Client: A target tyrosine, touched by the nanobody at both side chain and backbone, stands out at this site on phosphoribosyl-ATP pyrophosphatase.

The target sequence is: MNVEIIEKLVEVVRERKANPSDNSYTCQLLNGGSNKIIKKLGEENAELIKAILTEDDKDVAGETADLLYHLIVALEFRNVQFEDVLGVLQERFGKSGIRK

The starting nanobody is: QVQLVESGGGLVQPGGSLRLSCAASGFSSLLYSLLGMGWFRQAPGQGLEAVAAISGSGDRIYYADSVKGRFTISRDNSKNTLYLQMNSLRAEDTAVYYCAATFTEKISDSKGYEYWGQGTLVTVSS

Modelled complex:
């Protein structure tokens, strides 16, 4: 499994935050602030839940990708690094692999 | 940096054909493959209208009802290029046509688009 595409997406969101553009959807989310970002996260999460229950594999993958993108925007809005999230997961795997 | 550049616009008589191209300059193949692409148009005094859109993999396609059967959207991911073949053109197709790219699955919604081209004028007149 290659995660380079996630790294690229994080880079794009960071670039847009640093270099705003009026026509950028990412910038519109960031400028809309916490209220807009939280609302969008809720909407995308609901679409994913609906897809899991009633739609096909492509729809589930698409809604998951949409949620992932919006989650990355939310993390950058809060100045939480995606690397910190990965660090949490890595620590959990290290603990589960430690015996004795 | 990265930019979308449209070409192929011009003056054509009703019933004629045009092929629009959009070059994704400065995009890596990886970035381009993430993006759904769309063609949007704006006639004088009108709002922006979604014309056609295509997912990154090419397996999901949207057409506005007004263009179904006449227009065909396609993409060539090896060349980072998007196309719109416009056949049986009508006067109401006269507009500035914009190429755009989105990270979201809502490929027909202009509000979710991240990158935009400068537009190319299509005039359909006798």
């Amino acid at each position: 499994m290659n995660v380079e595409i996630i790294e690229k997406l994080v880079e794009v969101v960071r670039e847009r935050k640093a270099n705003p553009s009026d026509n950028s959807y990412t910038c519109q989310l960031l400028n809309g602030g916490s209220n807009k970002i939280i609302k969008k996260l809720g909407e995308e999460n609901a679409e994913l839940i609906k897809a899991i229950l009633t739609e096909d594999d492509k729809d589930v993958a698409g809604e998951t990708a949409d949620l992932l993108y919006h989650l990355i925007v939310a993390l950058e809005f809060r100045n939480v690094q995606f690397e910190d999230v990965l660090g949490v997961l890595q620590e959990r795997f290290g603990k589960s692999g430690i015996r004795k | 940096q990265v930019q979308l550049v449209e070409s192929g616009g011009g003056l054509v008589q009703p019933g004629g054909s045009l092929r629009l191209s959009c070059a994704a300059s400065g995009f890596s193949s990886l970035l381009y493959s993430l993006l759904g692409m769309g063609w949007f148009r704006q006639a004088p005094g009108q709002g922006l209208e979604a014309v056609a859109a295509i997912s990154g993999s090419g397996d999901r396609i949207y057409y506005a009802d007004s263009v179904k059967g006449r227009f065909t959207i396609s993409r060539d991911n090896s060349k980072n290029t998007l196309y719109l073949q416009m056949n049986s053109l009508r006067a109401e197709d006269t507009a500035v046509y914009y190429c755009a790219a989105t990270f979201t699955e809502k490929i027909s919604d202009s509000k979710g688009y991240e990158y935009w081209g400068q537009g190319t004028l299509v005039t359909v007149s006798s």

Consultant: That is target Y25, numbering sequentially along each chain rather than by an antibody scheme. The binder's CDR3 spans Y25, R16, D66 and Y69 of the target, while CDR1 rests on the target's first helix. All structures and effects here come from computation, not from experiment.

Client: What does E105->T + K111->E do to the binder?

Consultant: This mutant ranks far higher and becomes the parent, the design that further substitutions build on. E105 puts a negative charge beside target D66; threonine replaces that repulsion with a hydrogen bond and keeps the backbone bond. K111 only grazes the target, whereas E111 forms a salt bridge with its K36. Either change could account for the gain.

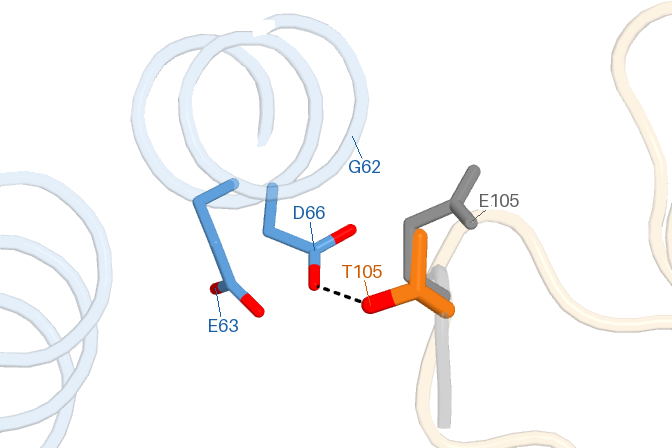
E105->T beside target G62, E63 and D66, with the old side chain gray, the new one orange and target residues blue. The close-ups each come from a single predicted structure, whose polar contacts are dashed; a bond that most other predictions lack is treated as absent in the text.

Client: And F103->Y + T104->V + Y113->K?

Consultant: The modelled interface deteriorates sharply, so the parent stays. The substituted residues keep their partners, target L9, V12, Y69 and the Y25 backbone. Elsewhere, binder K106 loses salt bridges to target E63 and D66, and binder W116 loses its bond to the target's N23 backbone, suggesting a shifted loop.

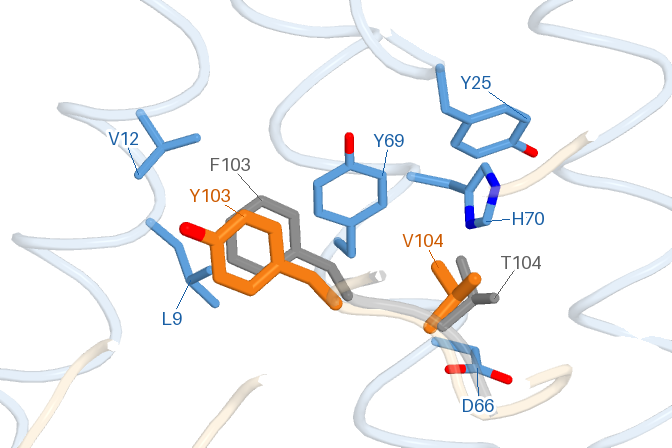
F103->Y + T104->V among target L9, V12, Y25 and Y69.

Client: How does L34->F + Y115->Q fare?

Consultant: It ranks far lower and is dropped. In the parent, L34 rests against target I5 and Y115 against target R16. The mutant cannot be placed reliably on the target, so there are no new contacts to explain the result.

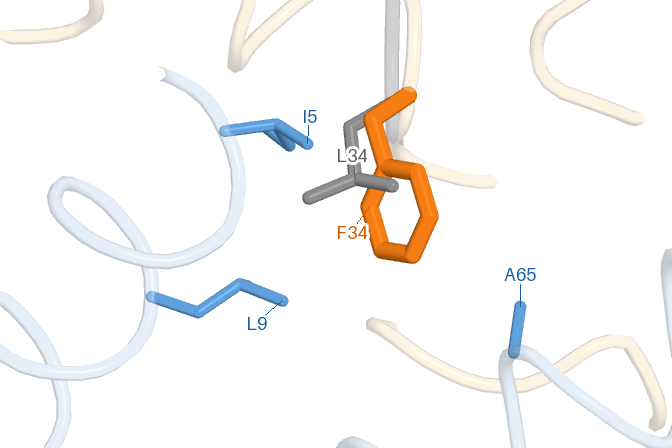
L34->F near target I5, L9 and A65.

Client: What about T104->V + Y113->R?

Consultant: That pair is expected to hurt, and the parent stands. Valine still touches target Y69, and arginine keeps the backbone bond to target Y25. However, binder K106 loses its bridges to target E44 and D66, and binder E111 its bridge to K36, so the damage may be indirect.

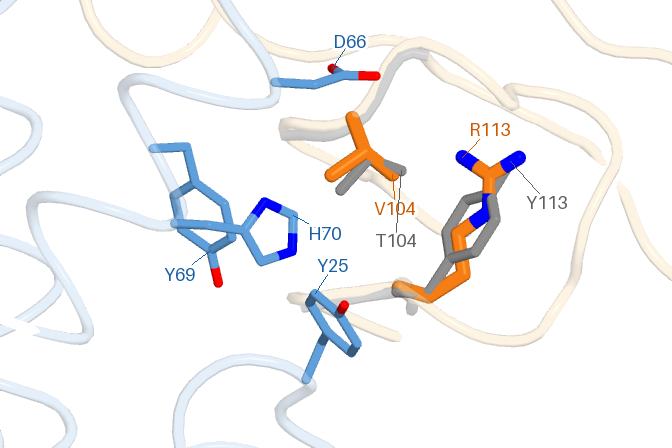
T104->V + Y113->R with target Y25, D66, Y69 and H70.

Client: What happens with G112->F + Y115->M?

Consultant: It is predicted to be very harmful and is not kept. Phenylalanine lies against target Y25, which glycine hardly reaches, and methionine still meets target R16. Binder E111 loses its bridge to target K36, though. That loss, or removing the ring at 115, may outweigh the added packing.

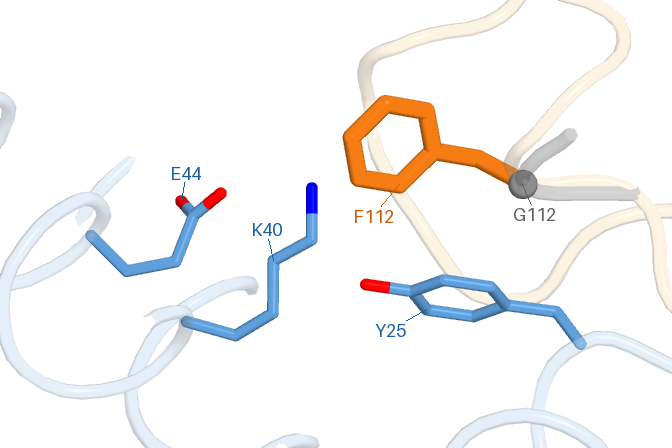
G112->F beside target Y25, K40 and E44.

Client: And K106->N + G112->Y?

Consultant: The modelled interface improves, making this the parent. Y112 packs against target Y25 and hydrogen-bonds to K40, a bond that phenylalanine has no hydroxyl to offer. Binder E111 also settles against Y25. Asparagine gives up lysine's bridges to target E44, E63 and D66, so the tyrosine plausibly pays for that loss, though it is not tested alone.

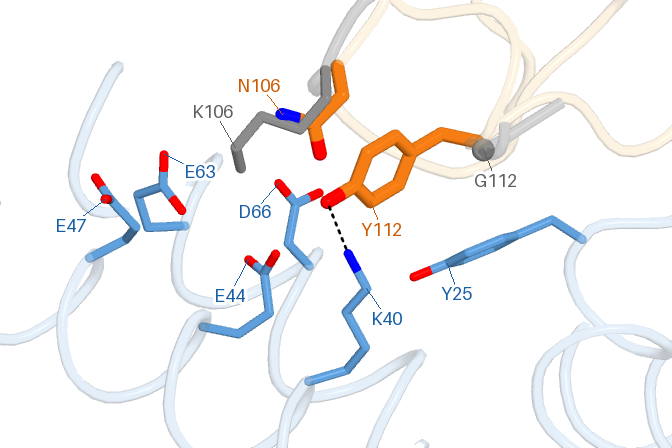
K106->N + G112->Y among target Y25, K40, E44, E63 and D66.

Client: Where does Y112->P + E114->D rank?

Consultant: Far lower, leaving the parent in place. Proline touches target Y25 but cannot bond to K40, and binder E111 loses its own bridge to that lysine. Aspartate keeps hydrogen bonds to target S24 and T26 but loses the R16 salt bridge, probably because it is one carbon shorter than glutamate.

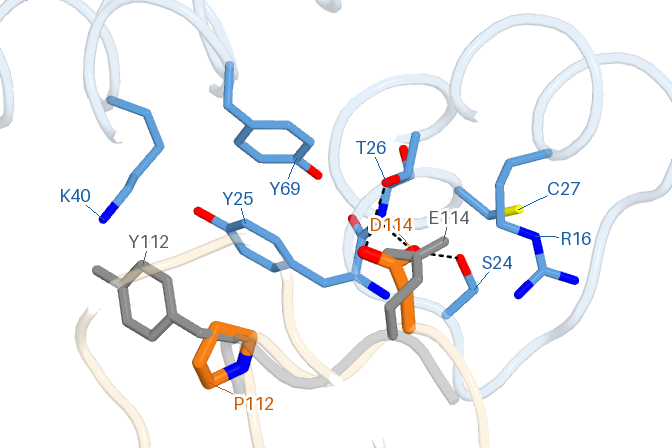
Y112->P + E114->D with target R16, S24, Y25, T26 and K40.

Client: What of L34->A + D59->P + N106->K?

Consultant: This mutant is predicted to bind more tightly, and all three substitutions carry forward. Where asparagine makes scant contact, the restored lysine pairs with the target's acidic cluster of E44, E47, E63 and D66, a likely source of the gain. Alanine still touches target I5, while proline in CDR2 gives up a bridge to target K58.

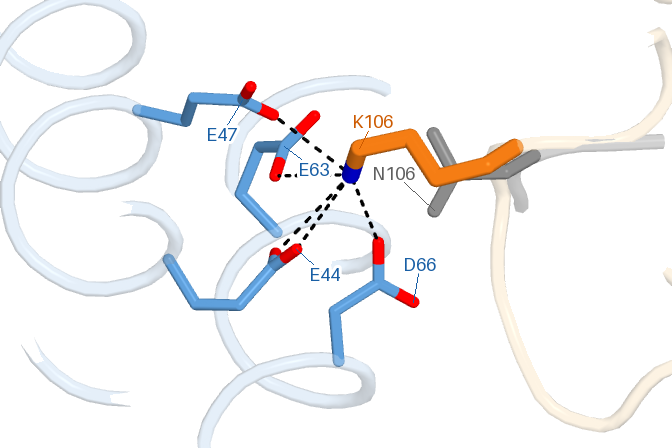
N106->K facing target E44, E47, E63 and D66.

Client: And T104->L + Y113->M?

Consultant: The pair is predicted to be helpful and gives the new parent. Threonine packs only against target Y69, whereas the larger, nonpolar leucine also reaches Y25, D66 and H70. Methionine keeps the bond to target Y25, which runs between backbones and needs no particular side chain. Elsewhere, binder L31 gains contact with target V12, and binder E114 loses its bond to the Y25 backbone.

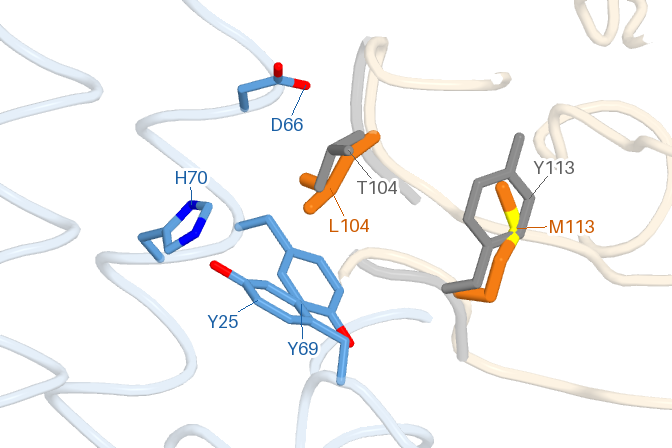
T104->L + Y113->M with target Y25, D66, Y69 and H70.

Client: How about E111->R + Y115->L?

Consultant: It ranks lower and is set aside. Reversing the charge at 111 removes the bridge to target K40, leaving arginine to brush Y25 and Q28. Leucine scarcely reaches target R16, where tyrosine packs. Both losses could contribute.

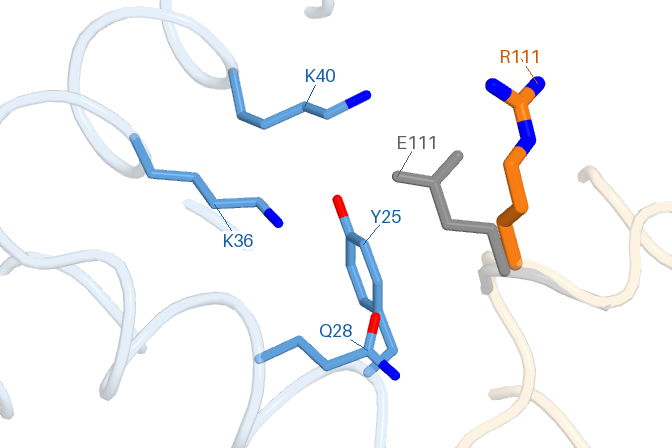
E111->R near target Y25, Q28, K36 and K40.

Client: What does L104->I + T105->S do?

Consultant: It is predicted to be harmless but no real gain, so the parent stays. Isoleucine touches the same target residues as leucine. Serine loses threonine's packing against target G62 and D66 yet keeps the hydrogen bonds to D66, suggesting that those matter more than the methyl group.

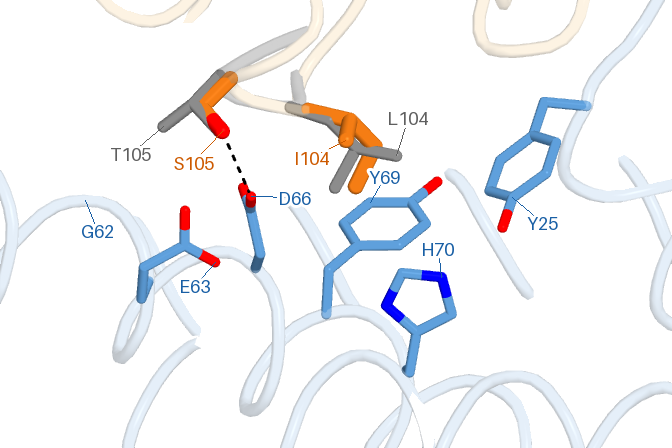
L104->I + T105->S beside target Y25, G62, D66, Y69 and H70.

Client: And L31->Y + Y115->R?

Consultant: Binding is predicted to be weaker, so neither is kept. Tyrosine preserves leucine's contact with target V12. R115 gains a bridge to target E15 but sets a positive charge against R16, and binder E114 loses its backbone bond to that arginine. The repulsion may cost more than the bridge returns.

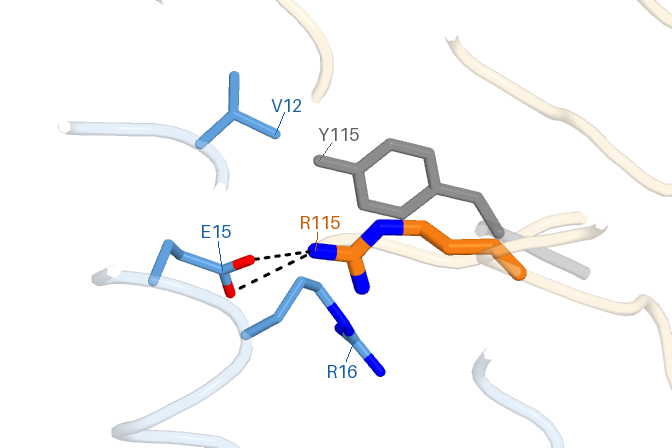
Y115->R near target V12, E15 and R16.

Client: What comes of P59->D + L104->T?

Consultant: The ranking is essentially unchanged, and the parent remains. Aspartate regains the bridge to target K58, while threonine retains only target Y69 from leucine's contacts. A gain and a loss may cancel, or both may be small.

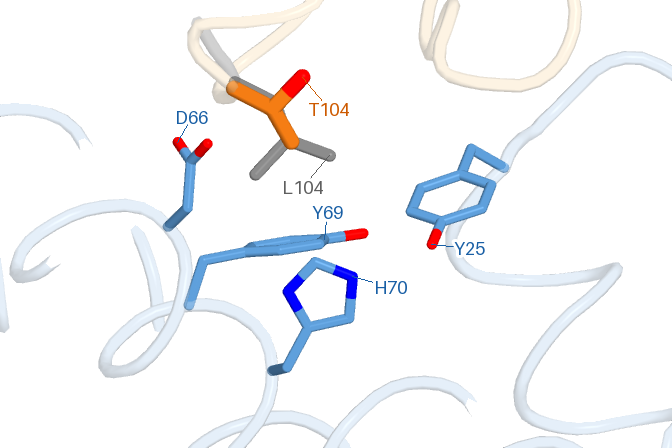
L104->T among target Y25, D66, Y69 and H70.

Client: How does L31->F + E114->I compare?

Consultant: The modelled interface deteriorates, and the mutant is dropped. Isoleucine packs against target R16 and Y69 and makes a backbone bond to S24, but cannot reproduce glutamate's salt bridge to R16 or side-chain bonds to S24 and T26. CDR1 also loosens: F31 has no stable contact, and binder L30 leaves target E4 and I5.

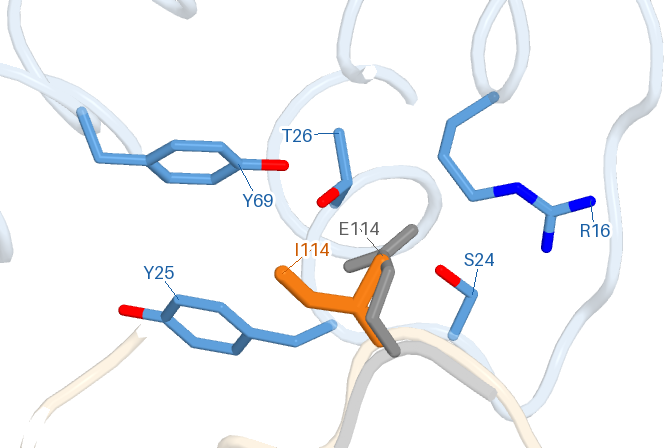
E114->I with target R16, S24, T26 and Y69.

Client: And T105->R + Y115->T?

Consultant: Together they are expected to hurt badly, so the parent holds. Arginine gains bridges to the target's D59 and E63 but loses the side-chain hydrogen bond to D66. T115 trades ring packing against target R16 for a hydrogen bond. The new polar contacts apparently cannot replace what is removed.

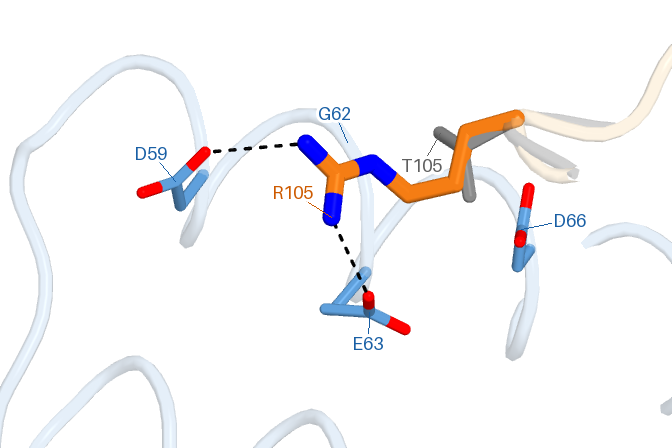
T105->R beside target D59, G62, E63 and D66.

Client: What about L30->I + L104->Y + T105->N?

Consultant: That mutant ranks far below the parent and goes no further. Isoleucine keeps target E4 and I5, and asparagine still bonds to target D66 but leaves G62. Y104 abandons target Y69 and bonds to K40 and E44. It may compete with binder K106 and E111, which lose their bridges in that area.

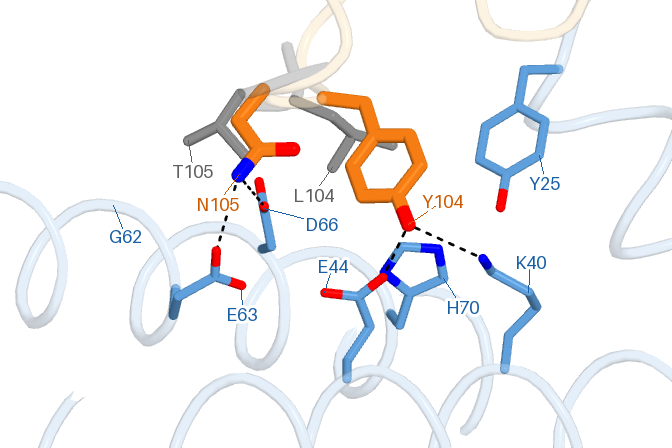
L104->Y + T105->N among target Y25, K40, E44, D66 and H70.

Client: What is the effect of L30->H + L104->F?

Consultant: It is predicted to be harmful and is not adopted. Phenylalanine keeps all of leucine's partners, but histidine loses target E4 and I5 and only skims K8, while binder L31 leaves target V12. Poorer CDR1 packing may be responsible, despite some added polar contacts in CDR3.

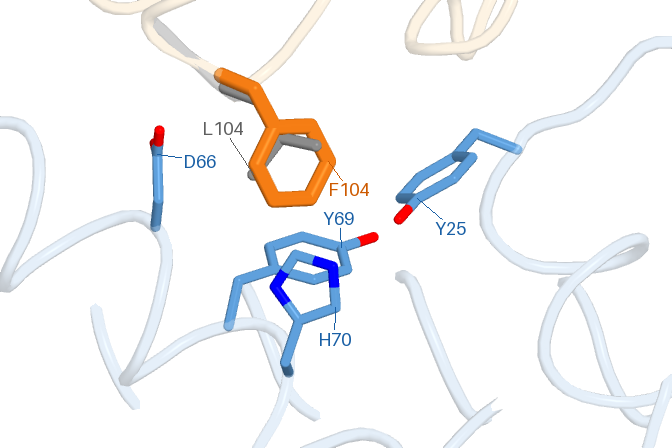
L104->F with target Y25, D66, Y69 and H70.

Client: And L104->Y + T105->P?

Consultant: The modelled interface deteriorates greatly, so the parent stays. Tyrosine holds target Y69 and H70 but loses Y25 and D66. Proline has neither a backbone NH nor a hydroxyl, which fits the loss of threonine's hydrogen bonds to target D66.

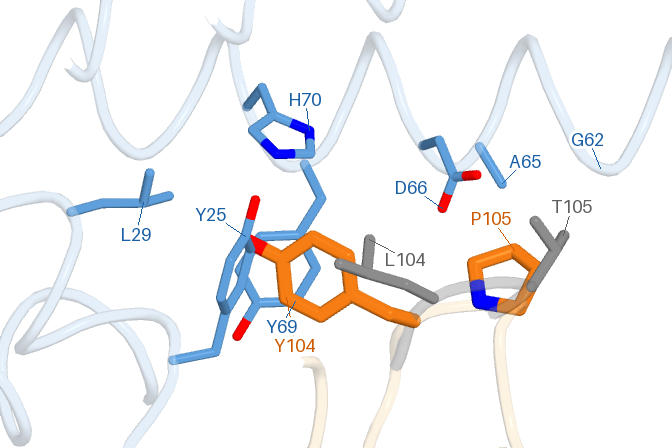
L104->Y + T105->P near target Y25, G62, D66, Y69 and H70.

Client: How does L104->H + Y112->L + Y115->M do?

Consultant: It is predicted to bind much more weakly and is discarded. Histidine bonds to target E44 and D66 instead of packing among the aromatic rings, and binder K106 loses its bridges to those same acids. L112 keeps target Y25 but loses the K40 bond, and M115 makes little contact with target R16. The blame cannot be apportioned.

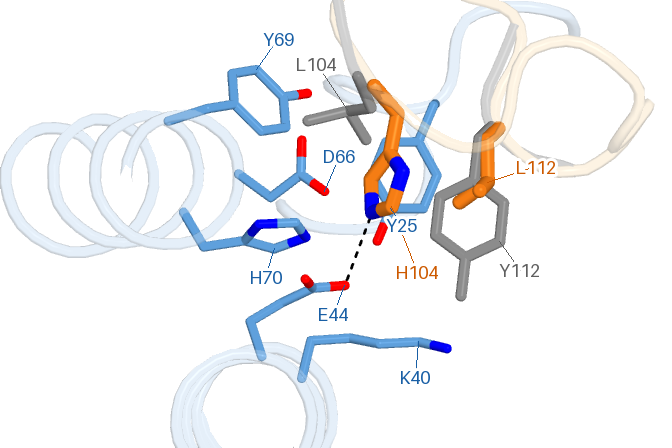
L104->H + Y112->L among target Y25, K40, E44, D66 and Y69.

Client: Which design ranks highest overall?

Consultant: The current parent, which ranks far above the start and differs from it by L34->A + D59->P + T104->L + E105->T + K111->E + G112->Y + Y113->M.

Its sequence is: QVQLVESGGGLVQPGGSLRLSCAASGFSSLLYSALGMGWFRQAPGQGLEAVAAISGSGPRIYYADSVKGRFTISRDNSKNTLYLQMNSLRAEDTAVYYCAATFLTKISDSEYMEYWGQGTLVTVSS

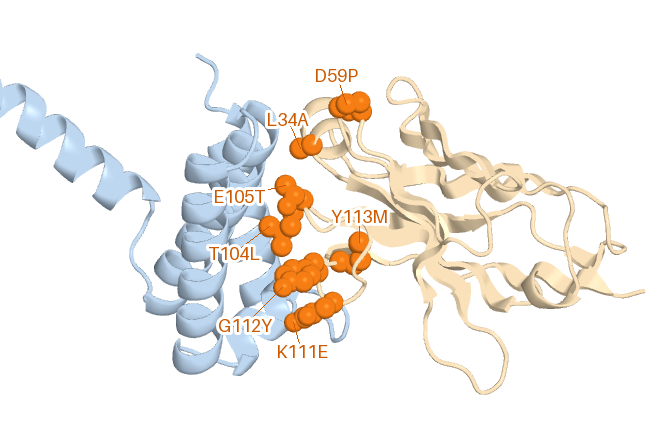
The whole final complex, with the target pale blue, the binder pale orange and side chains that differ from the start as orange spheres.

Client: So what does this target want from a binder?

Consultant: The predictions favor a CDR3 that matches the target's charges: lysine at 106 for E44 and D66, glutamate at 111 for K40 or K36, and glutamate at 114 for R16, S24 and T26. They also favor a small hydroxyl residue at 105 for target D66, tyrosine at 112 for Y25 and K40, and tyrosine at 115 against R16.

For packing, they favor binder F103 against target L9, V12 and Y69, leucines at 30 and 31 on the first helix, and leucine or isoleucine at 104, although threonine there ranks similarly alongside binder D59.

They argue against an acid or proline at 105, rings at 104, positive charge at 111 or 113, and replacing binder E114 or Y115. Because the substitutions come in groups, each preference is an inference. Be wary, too, of new contacts that come at the cost of the loop's existing salt bridges.